The target is an ATPase from Pseudomonadota, and the sequence used here may cover only one domain of it. The binding site lies mostly on helices, with a little strand and loop at its margins.

Target sequence: MAVVVFIGDEVSAAGFRLAGAEVLVPEPDDVEDSFLALRSETDLVLLTADAAGRIGKAHLKGALRAGRPLIAIVPDCRNRVAPPDLEHDLRRILGLEL

The binder is an antibody Fv, and its starting sequence is: VH: QVQLQESGPGLVKPSETLSLTCTVSGFFGKYQRFHWVRQAPGKGLEWLGVIWVGVNTHYNTPFTSRLTISVDTSKNQFSLKLSSVTAADTAVYYCARLPTRGSAHWGQGTLVTVSS VL: EIVLTQSPDFQSVTPKEKVTITCRASQSVDDNLHWYQQKPDQSPKLLIKHVSTLASGIPSRFSGSGSGTDFTLTINSLEAEDAATYYCQQSFSDLFTFGQGTKLEIK

The predicted pose of the binder on its target:
């Protein structure tokens, strides 16, 4: 099965945890090391925009060039009022729907 | 608020194993990197290696056969063991977090002298 | 292994003058290049992270520039307290490396 990890803040993590993603909420200074640690063992990494901004651009470009892990920037719930559509979309992507 | 402190013997006999421990105050967890760096008297900084908690270790090439870095997460500690020491291993040893998106954190350093 | 070569190894300078120290990497490190200051009998202190971002509490006379393989630390209007050894360090590789150091003395 696909290995999916979310990296971001605790508020944004709740929906992804319910959808079955592994969740990391590292300290801000540890975000890049957490991303780099997961590169070889993860199929999809979901990043808040804030988390993505804490990772060096060369590392993100390197992952995009390698095609693994796949990277998706997801909405940061701290900055918007959003319906729970994100949880539904994640469950569909992961094949966890009923 | 992250603080690091080296501890261990200041004197080690040739051919024996140098053993140091670094105690980390503050957050200590999976996927953090913790480093050992040394500095011989009057010389530059020499990176020895890193433990990437839950991932792996990497050692500087000259040290791959002699160096072991390990972690004890229950005690918030990581350790260095350097076997078969000679006088050339006399140095100040630092434990550190390098680099970070926020800041770097260094211990105060501990002098280890290799002498008969 | 990524080798960092600093220039010069040693420089004696007059207060208030501009000082430039270079660091050249044997291969690209992107923006993962950091600068440290070490005064006698002290641990190294982070000056600049990621090429150009001053660390907390560092005076604005320090600045950094460069990219890829060529990096520069600049001290505008040198102060007596800036007498120290300066190191560059890369964090791009899993094997971190330091430059050999640049010692600054005040005339």
């Amino acid at each position: 099965m696909a290995v999916v990890v979310f990296i971001g803040d605790e508020v944004s993590a709740a929906g992804f945890r319910l959808a079955g993603a592994e969740v990391l909420v590292p300290e801000p200074d540890d975000v890049e090391d957490s991303f780099l640690a997961l590169r070889s063992e993860t199929d999809l990494v979901l990043l808040t925009a804030d988390a993505a901004g804490r990772i060096g651009k060369a590392h993100l470009k390197g992952a995009l060039r390698a095609g693994r892990p796949l990277i998706a920037i997801v909405p940061d719930c701290r900055n918007r009022v959003a319906p729970p559509d994100l949880e539904h979309d994640l469950r569909r992507i992961l094949g966890l729907e009923l | 608020q992250v603080q690091l402190q080296e501890s261990g013997p200041g004197l080690v006999k040739p051919s024996e194993t140098l053993s140091l421990t670094c105690t980390v105050s503050g957050f200590f967890g999976k996927y953090q990197r913790f480093h050992w760096v040394r500095q011989a008297p009057g010389k530059g900084l020499e990176w020895l290696g890193v433990i990437w908690v839950g991932v792996n270790t990497h050692y500087n090439t000259p040290f791959t056969s002699r160096l072991t870095i390990s972690v004890d997460t229950s005690k918030n500690q990581f350790s260095l063991k350097l076997s078969s020491v000679t006088a050339a291993d006399t140095a100040v040893y630092y434990c550190a977090r390098l680099p970070t998106r926020g800041s770097a954190h260094w211990g105060q350093g501990t002098l280890v002298t290799v002498s008969s | 292994e990524i080798v960092l070569t600093q220039s010069p190894d040693f420089q004696s300078v007059t207060p208030k003058e501009k000082v430039t120290i270079t660091c050249r990497a044997s291969q690209s490190v992107d923006d993962n290049l950091h600068w440290y200051q070490q005064k006698p009998d002290q641990s190294p202190k982070l000056l600049i992270k990621h090429v150009s971002t001053l660390a907390s509490g560092i005076p604005s006379r320090f600045s950094g520039s460069g990219s890829g393989t060529d990096f520069t630390l600049t001290i505008n209007s040198l102060e007596a307290e800036d007498a120290a050894t300066y190191y560059c360090q890369q964090s791009f590789s899993d094997l971190f490396t330091f430059g050999q150091g640049t010692k600054l003395e005040i005339k």

Binder residues carry the prefix H: for the heavy chain or L: for the light chain, and residues without a prefix belong to the target. Numbering runs sequentially along each chain and follows no antibody scheme. Every structure and every effect on binding described here is computed, not measured. Each mutant is built on, and compared with, the template, meaning the best design so far. At first that is the starting design.

The first mutant has serine in place of H:Arg97, a CDR-H3 residue that forms a salt bridge with Asp30. The short version for this mutation: much worse predicted binding. The mutant cannot be placed on the target with any confidence, and the template stays. Serine is uncharged and far shorter than arginine, so it probably leaves Asp30 out of reach.

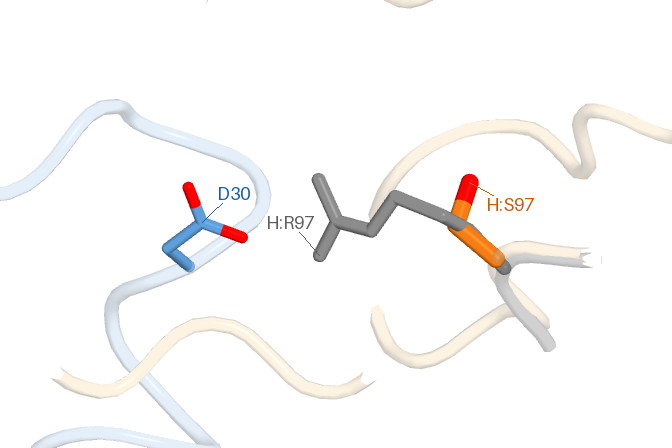
Serine (orange) in place of H:Arg97 (gray), overlaid on the template's pose, with the target's Asp30 (blue). Dashes in these pictures mark polar contacts in a single prediction; the text follows the consensus of the predictions, so the two can differ.

The next mutant pairs glutamate in place of H:Arg33, in CDR-H1, with lysine in place of H:Arg101, in CDR-H3. Each arginine lies against an acidic side chain and forms a salt bridge with it, H:Arg33 with Asp33 and H:Arg101 with Glu32. Following these mutations, the complex is predicted to be far less stable, and neither is kept. No reliable binding mode emerges. Glutamate would face Asp33 with a like charge, a plausible source of repulsion. Lysine keeps its positive charge but offers less reach than arginine, and its share of the loss cannot be separated out.

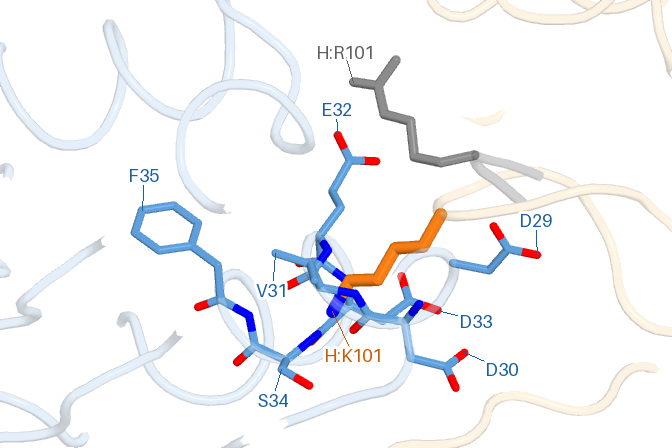
Lysine in place of H:Arg101, overlaid on the template's pose, with the target from Asp29 to Phe35.

Serine in place of H:Arg33 changes only the side chain that pairs with Asp33. Against the template, this mutant roughly ties on predicted affinity, and it is not adopted. The serine only grazes Asp33, and contacts shift elsewhere. H:Asn56 gains a hydrogen bond to Glu41, the backbone of H:Thr100 gains one to Asp33, and H:Arg101 settles against Asp29. Meanwhile H:Phe27 loses Glu27, H:Tyr31 loses Ser34 and H:Trp52 loses Leu36. The new contacts may make up for the missing salt bridge.

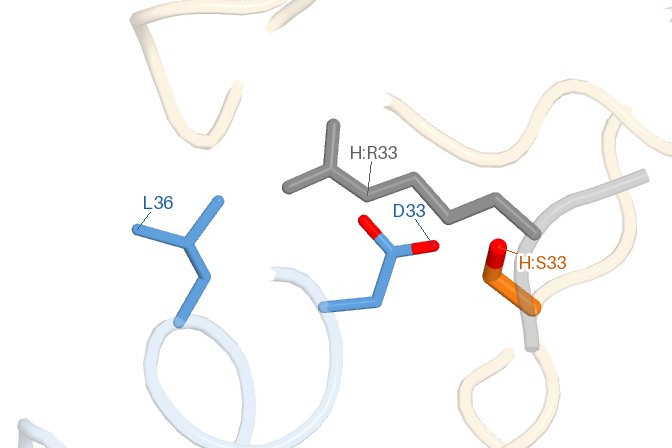
Serine in place of H:Arg33, with Asp33 and Leu36 of the target.

Another mutant puts lysine in place of H:Arg33, again replacing the salt-bridge partner of Asp33. From what the model says, this mutation likely enhances binding, and H:Lys33 enters the template. Lysine rests against Asp33 and pairs with its charge just as arginine does, so the contacts do not explain the gain. Its smaller charged tip may simply fit the space more easily.

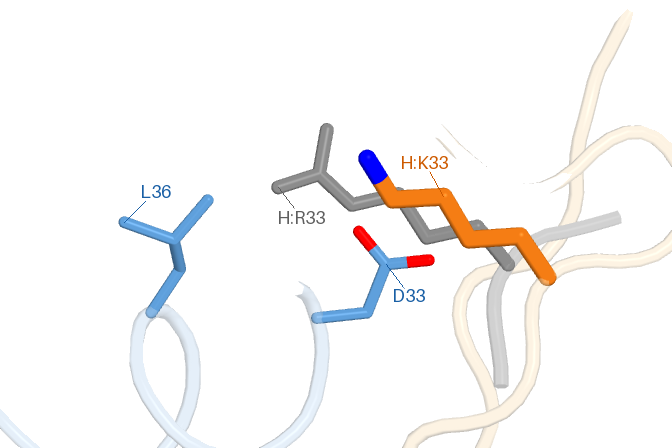
Lysine in place of H:Arg33, with Asp33 and Leu36 of the target.

Next comes tryptophan in place of H:Arg101, which lies along Glu32 and forms a salt bridge with it. When it comes to this mutation, predicted binding gets much worse, and the arginine stays. The model finds no dependable arrangement of the complex. A rigid, neutral indole cannot balance the charge of Glu32, and it may also be awkward to fit where a flexible side chain sits.

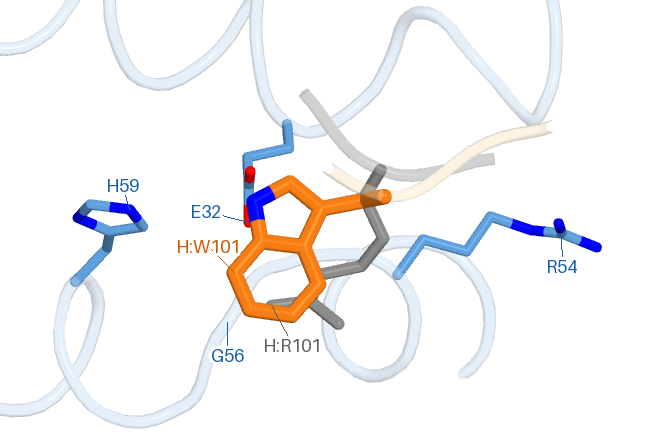
Tryptophan in place of H:Arg101, overlaid on the template's pose, with Glu32, Arg54, Gly56 and His59.

One position along CDR-H3, a mutant has lysine in place of H:Gly102, which makes only glancing contact with Asp29. In short, binding is predicted to be far weaker, so the glycine is retained. The mutant's position on the target is uncertain. A positive charge near an aspartate looks attractive, but glycine needs little room and allows backbone shapes that other residues resist. The loop may depend on either property.

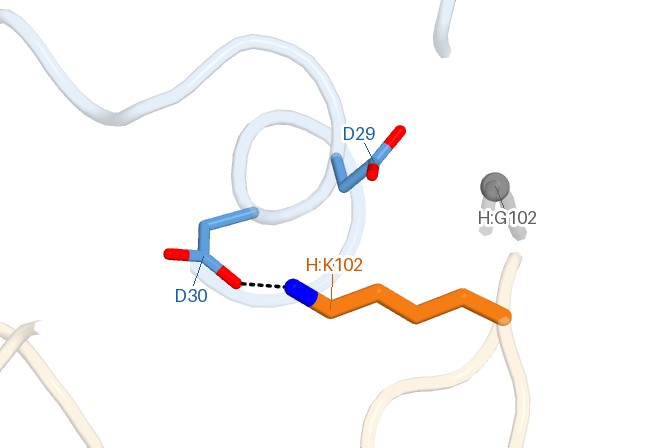
Lysine in place of H:Gly102, with Asp29 and Asp30 of the target.

Alanine in place of H:Lys33 alters the residue that contacts Asp33 and pairs with its charge. Following this mutation, the modelled complex is much less stable, and the lysine stays. No trustworthy structure results. A methyl group offers Asp33 neither a charge nor a hydrogen bond. Lost charge is probably only part of the reason, since serine, which is small but polar, roughly matches arginine here with a rearranged interface.

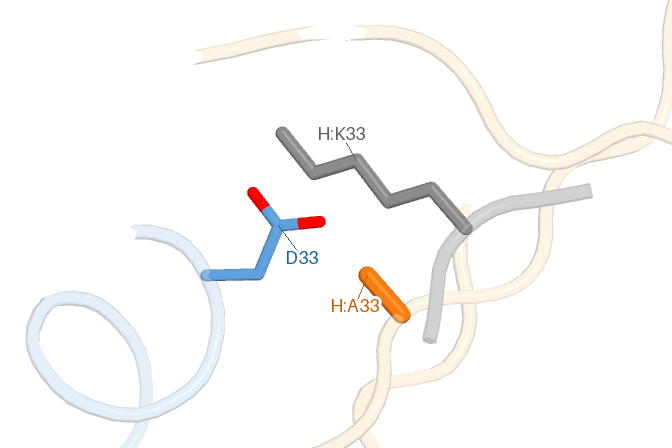
Alanine in place of H:Lys33, with Asp33 of the target.

A double mutant in CDR-H3 has asparagine in place of both H:Arg97, the salt-bridge partner of Asp30, and H:Gly102, which just brushes Asp29. Against the template, it loses heavily on predicted affinity and is set aside. Its contacts cannot be read with confidence. Asparagine may be too short to engage Asp30 from H:97, or it may strain the loop at H:102. Both positions have already proved sensitive to single mutations, so either could be responsible.

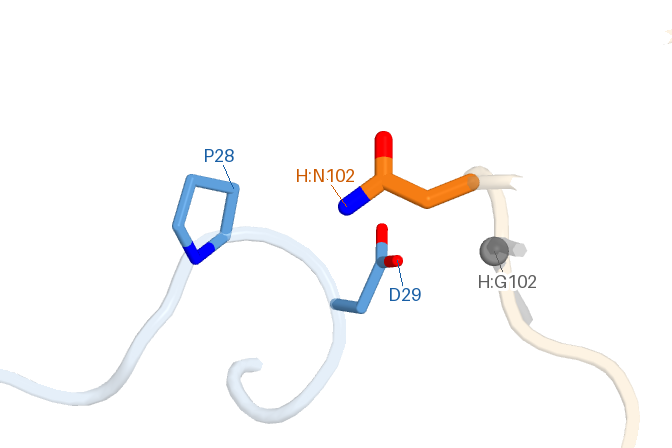
Asparagine in place of H:Gly102, overlaid on the template's pose, with Pro28 and Asp29.

Histidine in place of H:Phe27 comes together with isoleucine in place of H:Arg97. The phenylalanine, in CDR-H1, leans on Glu27, while the arginine pairs with Asp30. According to the model, these mutations likely diminish binding severely, and the template is unchanged. There is no convincing docked structure. Isoleucine has no polar group to offer Asp30, which could account for the loss, but the effect of the histidine alone is unknown.

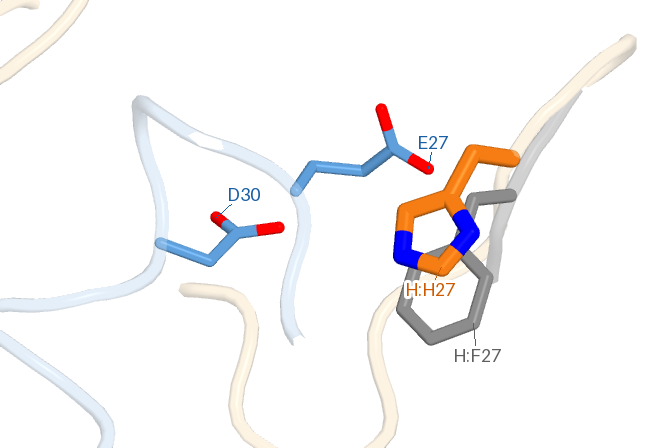
Histidine in place of H:Phe27, overlaid on the template's pose, with Glu27 and Asp30.

The next pair is histidine in place of H:Trp52 and lysine in place of H:Thr100. The tryptophan, in CDR-H2, covers Asp33, Leu36 and Ala37, and the threonine, in CDR-H3, hydrogen-bonds to Asp33. With these mutations, binding is expected to get far worse, and both are dropped. The model does not settle on a complex. The smaller, more polar ring would probably cover less of the helix, and a long lysine may be unable to reproduce threonine's close hydrogen bond. Neither effect is isolated.

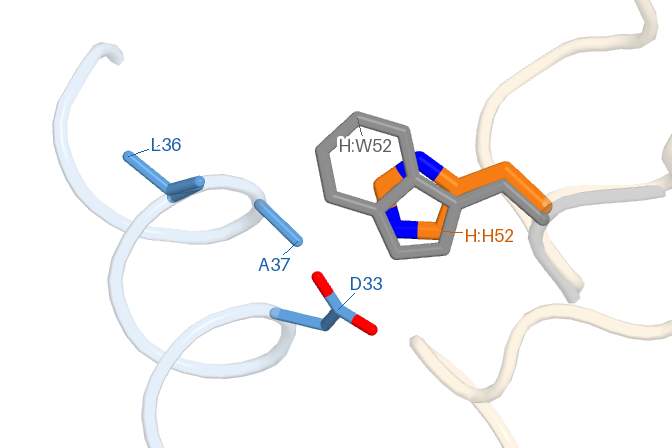
Histidine in place of H:Trp52, overlaid on the template's pose, with Asp33, Leu36 and Ala37.

Another mutant has arginine in place of H:Lys33 and tyrosine in place of H:Trp52. In the template, the lysine forms a salt bridge with Asp33, and the tryptophan spans Asp33, Leu36 and Ala37. The short version for this pair: no real change in predicted binding, so the template stands. H:Arg33 keeps the salt bridge, while H:Tyr52 touches only Ala37. Elsewhere Glu22 joins the interface, forming a salt bridge with H:Lys30 and both a hydrogen bond and close contact with H:Tyr31. In exchange, H:Phe27 leaves Glu27, H:Tyr31 leaves Ser34, and H:Gln32 loses its hydrogen bond to Asp30. The gains and losses appear to cancel.

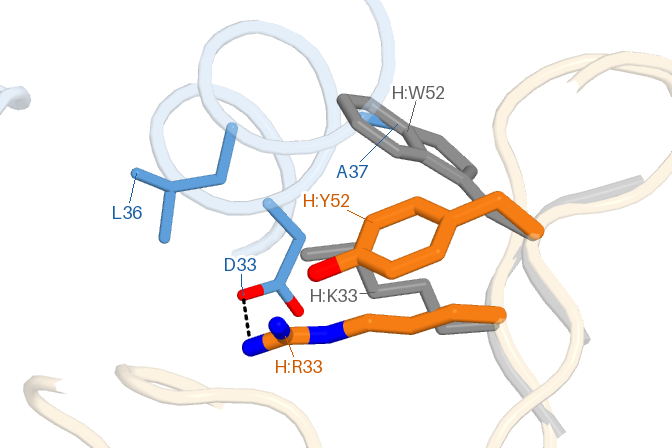
Tyrosine in place of H:Trp52 and arginine in place of H:Lys33, with the template overlaid on the mutant's pose beside Asp33, Leu36 and Ala37.

Valine in place of H:Gln32 changes a CDR-H1 residue that both touches Asp30 and hydrogen-bonds to it. Following this mutation, the complex is predicted to be about equally stable, and the glutamine is kept. Valine still sits against Asp30, without the hydrogen bond. That bond seems to add little, perhaps because H:Arg97 already gives the aspartate a polar partner.

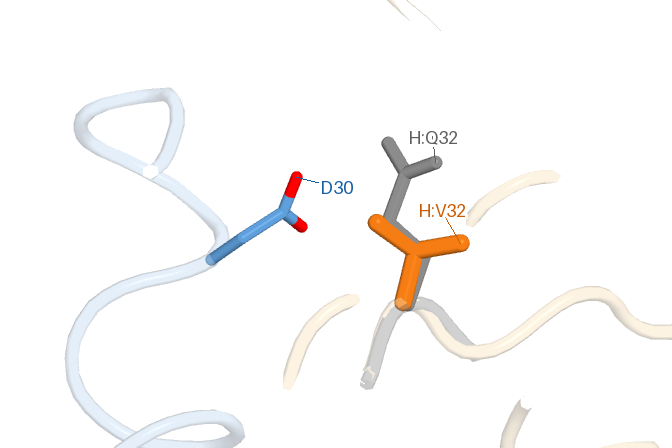
Valine in place of H:Gln32, with Asp30 of the target.

Glutamate in place of H:Trp52 is then combined with asparagine in place of H:Arg101. The tryptophan lies over Asp33, Leu36 and Ala37, and the arginine pairs with Glu32. Against the template, this mutant loses by a wide margin on computed affinity and goes no further. Its binding mode is unresolved. Likely causes are a negative charge near Asp33, lost cover for Leu36 and Ala37, and the missing salt bridge to Glu32, in unknown proportions.

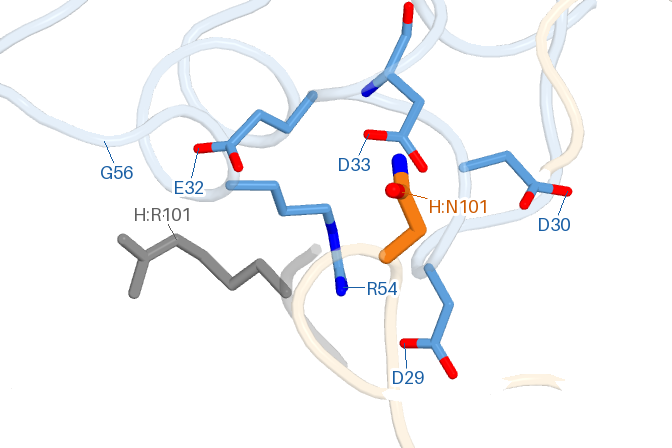
Asparagine in place of H:Arg101, overlaid on the template's pose, with Asp29, Asp30, Glu32, Asp33, Arg54 and Gly56.

On the light chain, a mutant has leucine in place of L:Phe92. This CDR-L3 residue touches His59 in the starting design but has no consistent contact with the target in the current template. From what the model says, the mutation likely improves binding, and L:Leu92 is carried forward. The leucine makes no lasting contact either, so the contacts leave the gain unexplained. An indirect effect on the neighboring loops is possible.

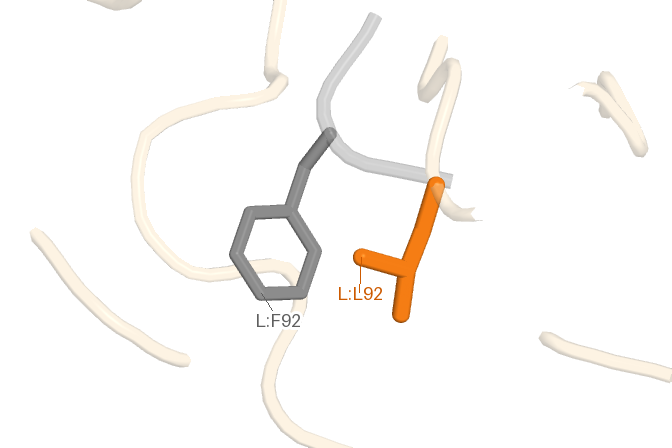
Leucine in place of L:Phe92, with no target residue near enough to be drawn.

Leucine in place of H:Trp52 is paired with aspartate in place of H:Arg97. These replace the ring over Asp33, Leu36 and Ala37 and the salt-bridge partner of Asp30. As for predicted binding, it gets much worse, and neither mutation is retained. The model gives no credible placement on the target. Aspartate would be expected to repel Asp30, and leucine, though hydrophobic, lacks the broad face of tryptophan. Either or both may matter.

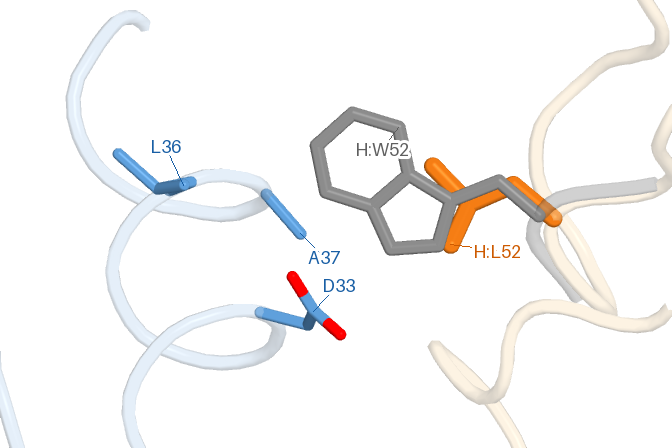
Leucine in place of H:Trp52, overlaid on the template's pose, with Asp33, Leu36 and Ala37.

A mutant spanning both chains has tyrosine in place of H:Arg97 and tyrosine in place of L:Asn32. The arginine forms its salt bridge with Asp30, while the asparagine, in CDR-L1, has no regular contact with the target. The short version: better predicted binding, and both mutations enter the template. H:Tyr97 lies against Asp30 and hydrogen-bonds to it. L:Tyr32 hydrogen-bonds to Glu32 and His59 and also rests on Glu32. Tyrosine combines length with a hydrogen-bond donor, which may let it serve Asp30 where serine, asparagine, isoleucine and aspartate apparently do not. Neither tyrosine is tested alone, so the gain belongs to the pair.

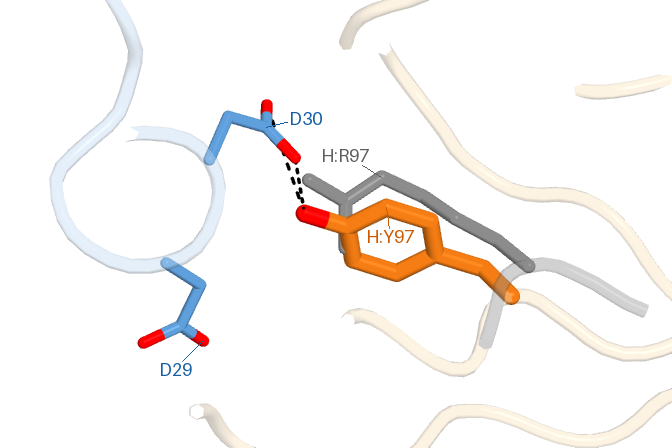
Tyrosine in place of H:Arg97, with Asp29 and Asp30 of the target.

This mutant is the best design overall, and it is predicted to bind far better than the starting design. It carries lysine in place of H:Arg33, tyrosine in place of H:Arg97, tyrosine in place of L:Asn32 and leucine in place of L:Phe92.

Final sequence: VH: QVQLQESGPGLVKPSETLSLTCTVSGFFGKYQKFHWVRQAPGKGLEWLGVIWVGVNTHYNTPFTSRLTISVDTSKNQFSLKLSSVTAADTAVYYCAYLPTRGSAHWGQGTLVTVSS VL: EIVLTQSPDFQSVTPKEKVTITCRASQSVDDYLHWYQQKPDQSPKLLIKHVSTLASGIPSRFSGSGSGTDFTLTINSLEAEDAATYYCQQSLSDLFTFGQGTKLEIK

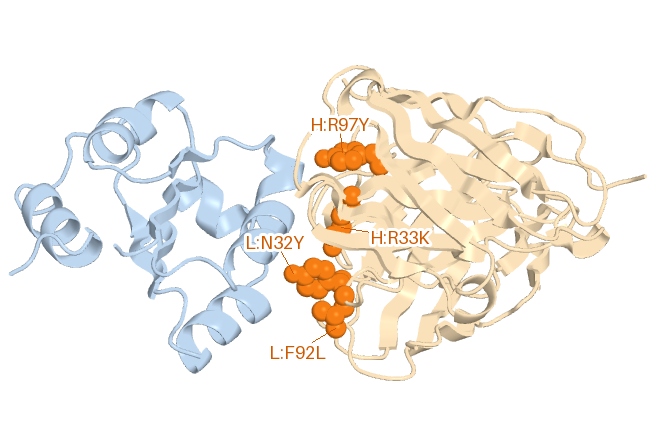
The whole final complex, with the target in pale blue, the binder in pale orange and the side chains that differ from the start as orange spheres.

The predictions favor a binder that meets the acidic stretch of Asp29, Asp30, Glu32 and Asp33 with well-placed positive charges and hydrogen-bond donors. Asp33 is best served by lysine at H:33, supported by the side chain and backbone of H:Thr100. Glu32 pairs with arginine at H:101, which also reaches Ile55 and Gly56 in the final design. Asp30 appears to want a long donor at H:97, either arginine or, in the best combination, tyrosine alongside a second tyrosine at L:32 that links Glu32 and His59. Asp29 is met by H:Pro99 and the backbone of H:Ser103.

Beside this polar center, the favored design lays aromatic rings on the target. H:Trp52 covers Asp33, Leu36 and Ala37, H:Phe27 rests on Glu27, and H:Tyr31, which is never varied, covers Leu24, Ser34, Ala37 and Leu38. Tyrosine is tolerated at H:52 in the company of H:Arg33, H:32 accepts valine as well as glutamine, and leucine is preferred to phenylalanine at L:92. The predictions argue against alanine at H:33, short side chains at H:97, and giving up H:Arg101 or H:Gly102. They also disfavor acidic residues facing the acidic stretch, though that evidence comes from double mutants. Extra positive charge is no shortcut: it appears useful only where the side chain has both the room and the reach to meet its partner.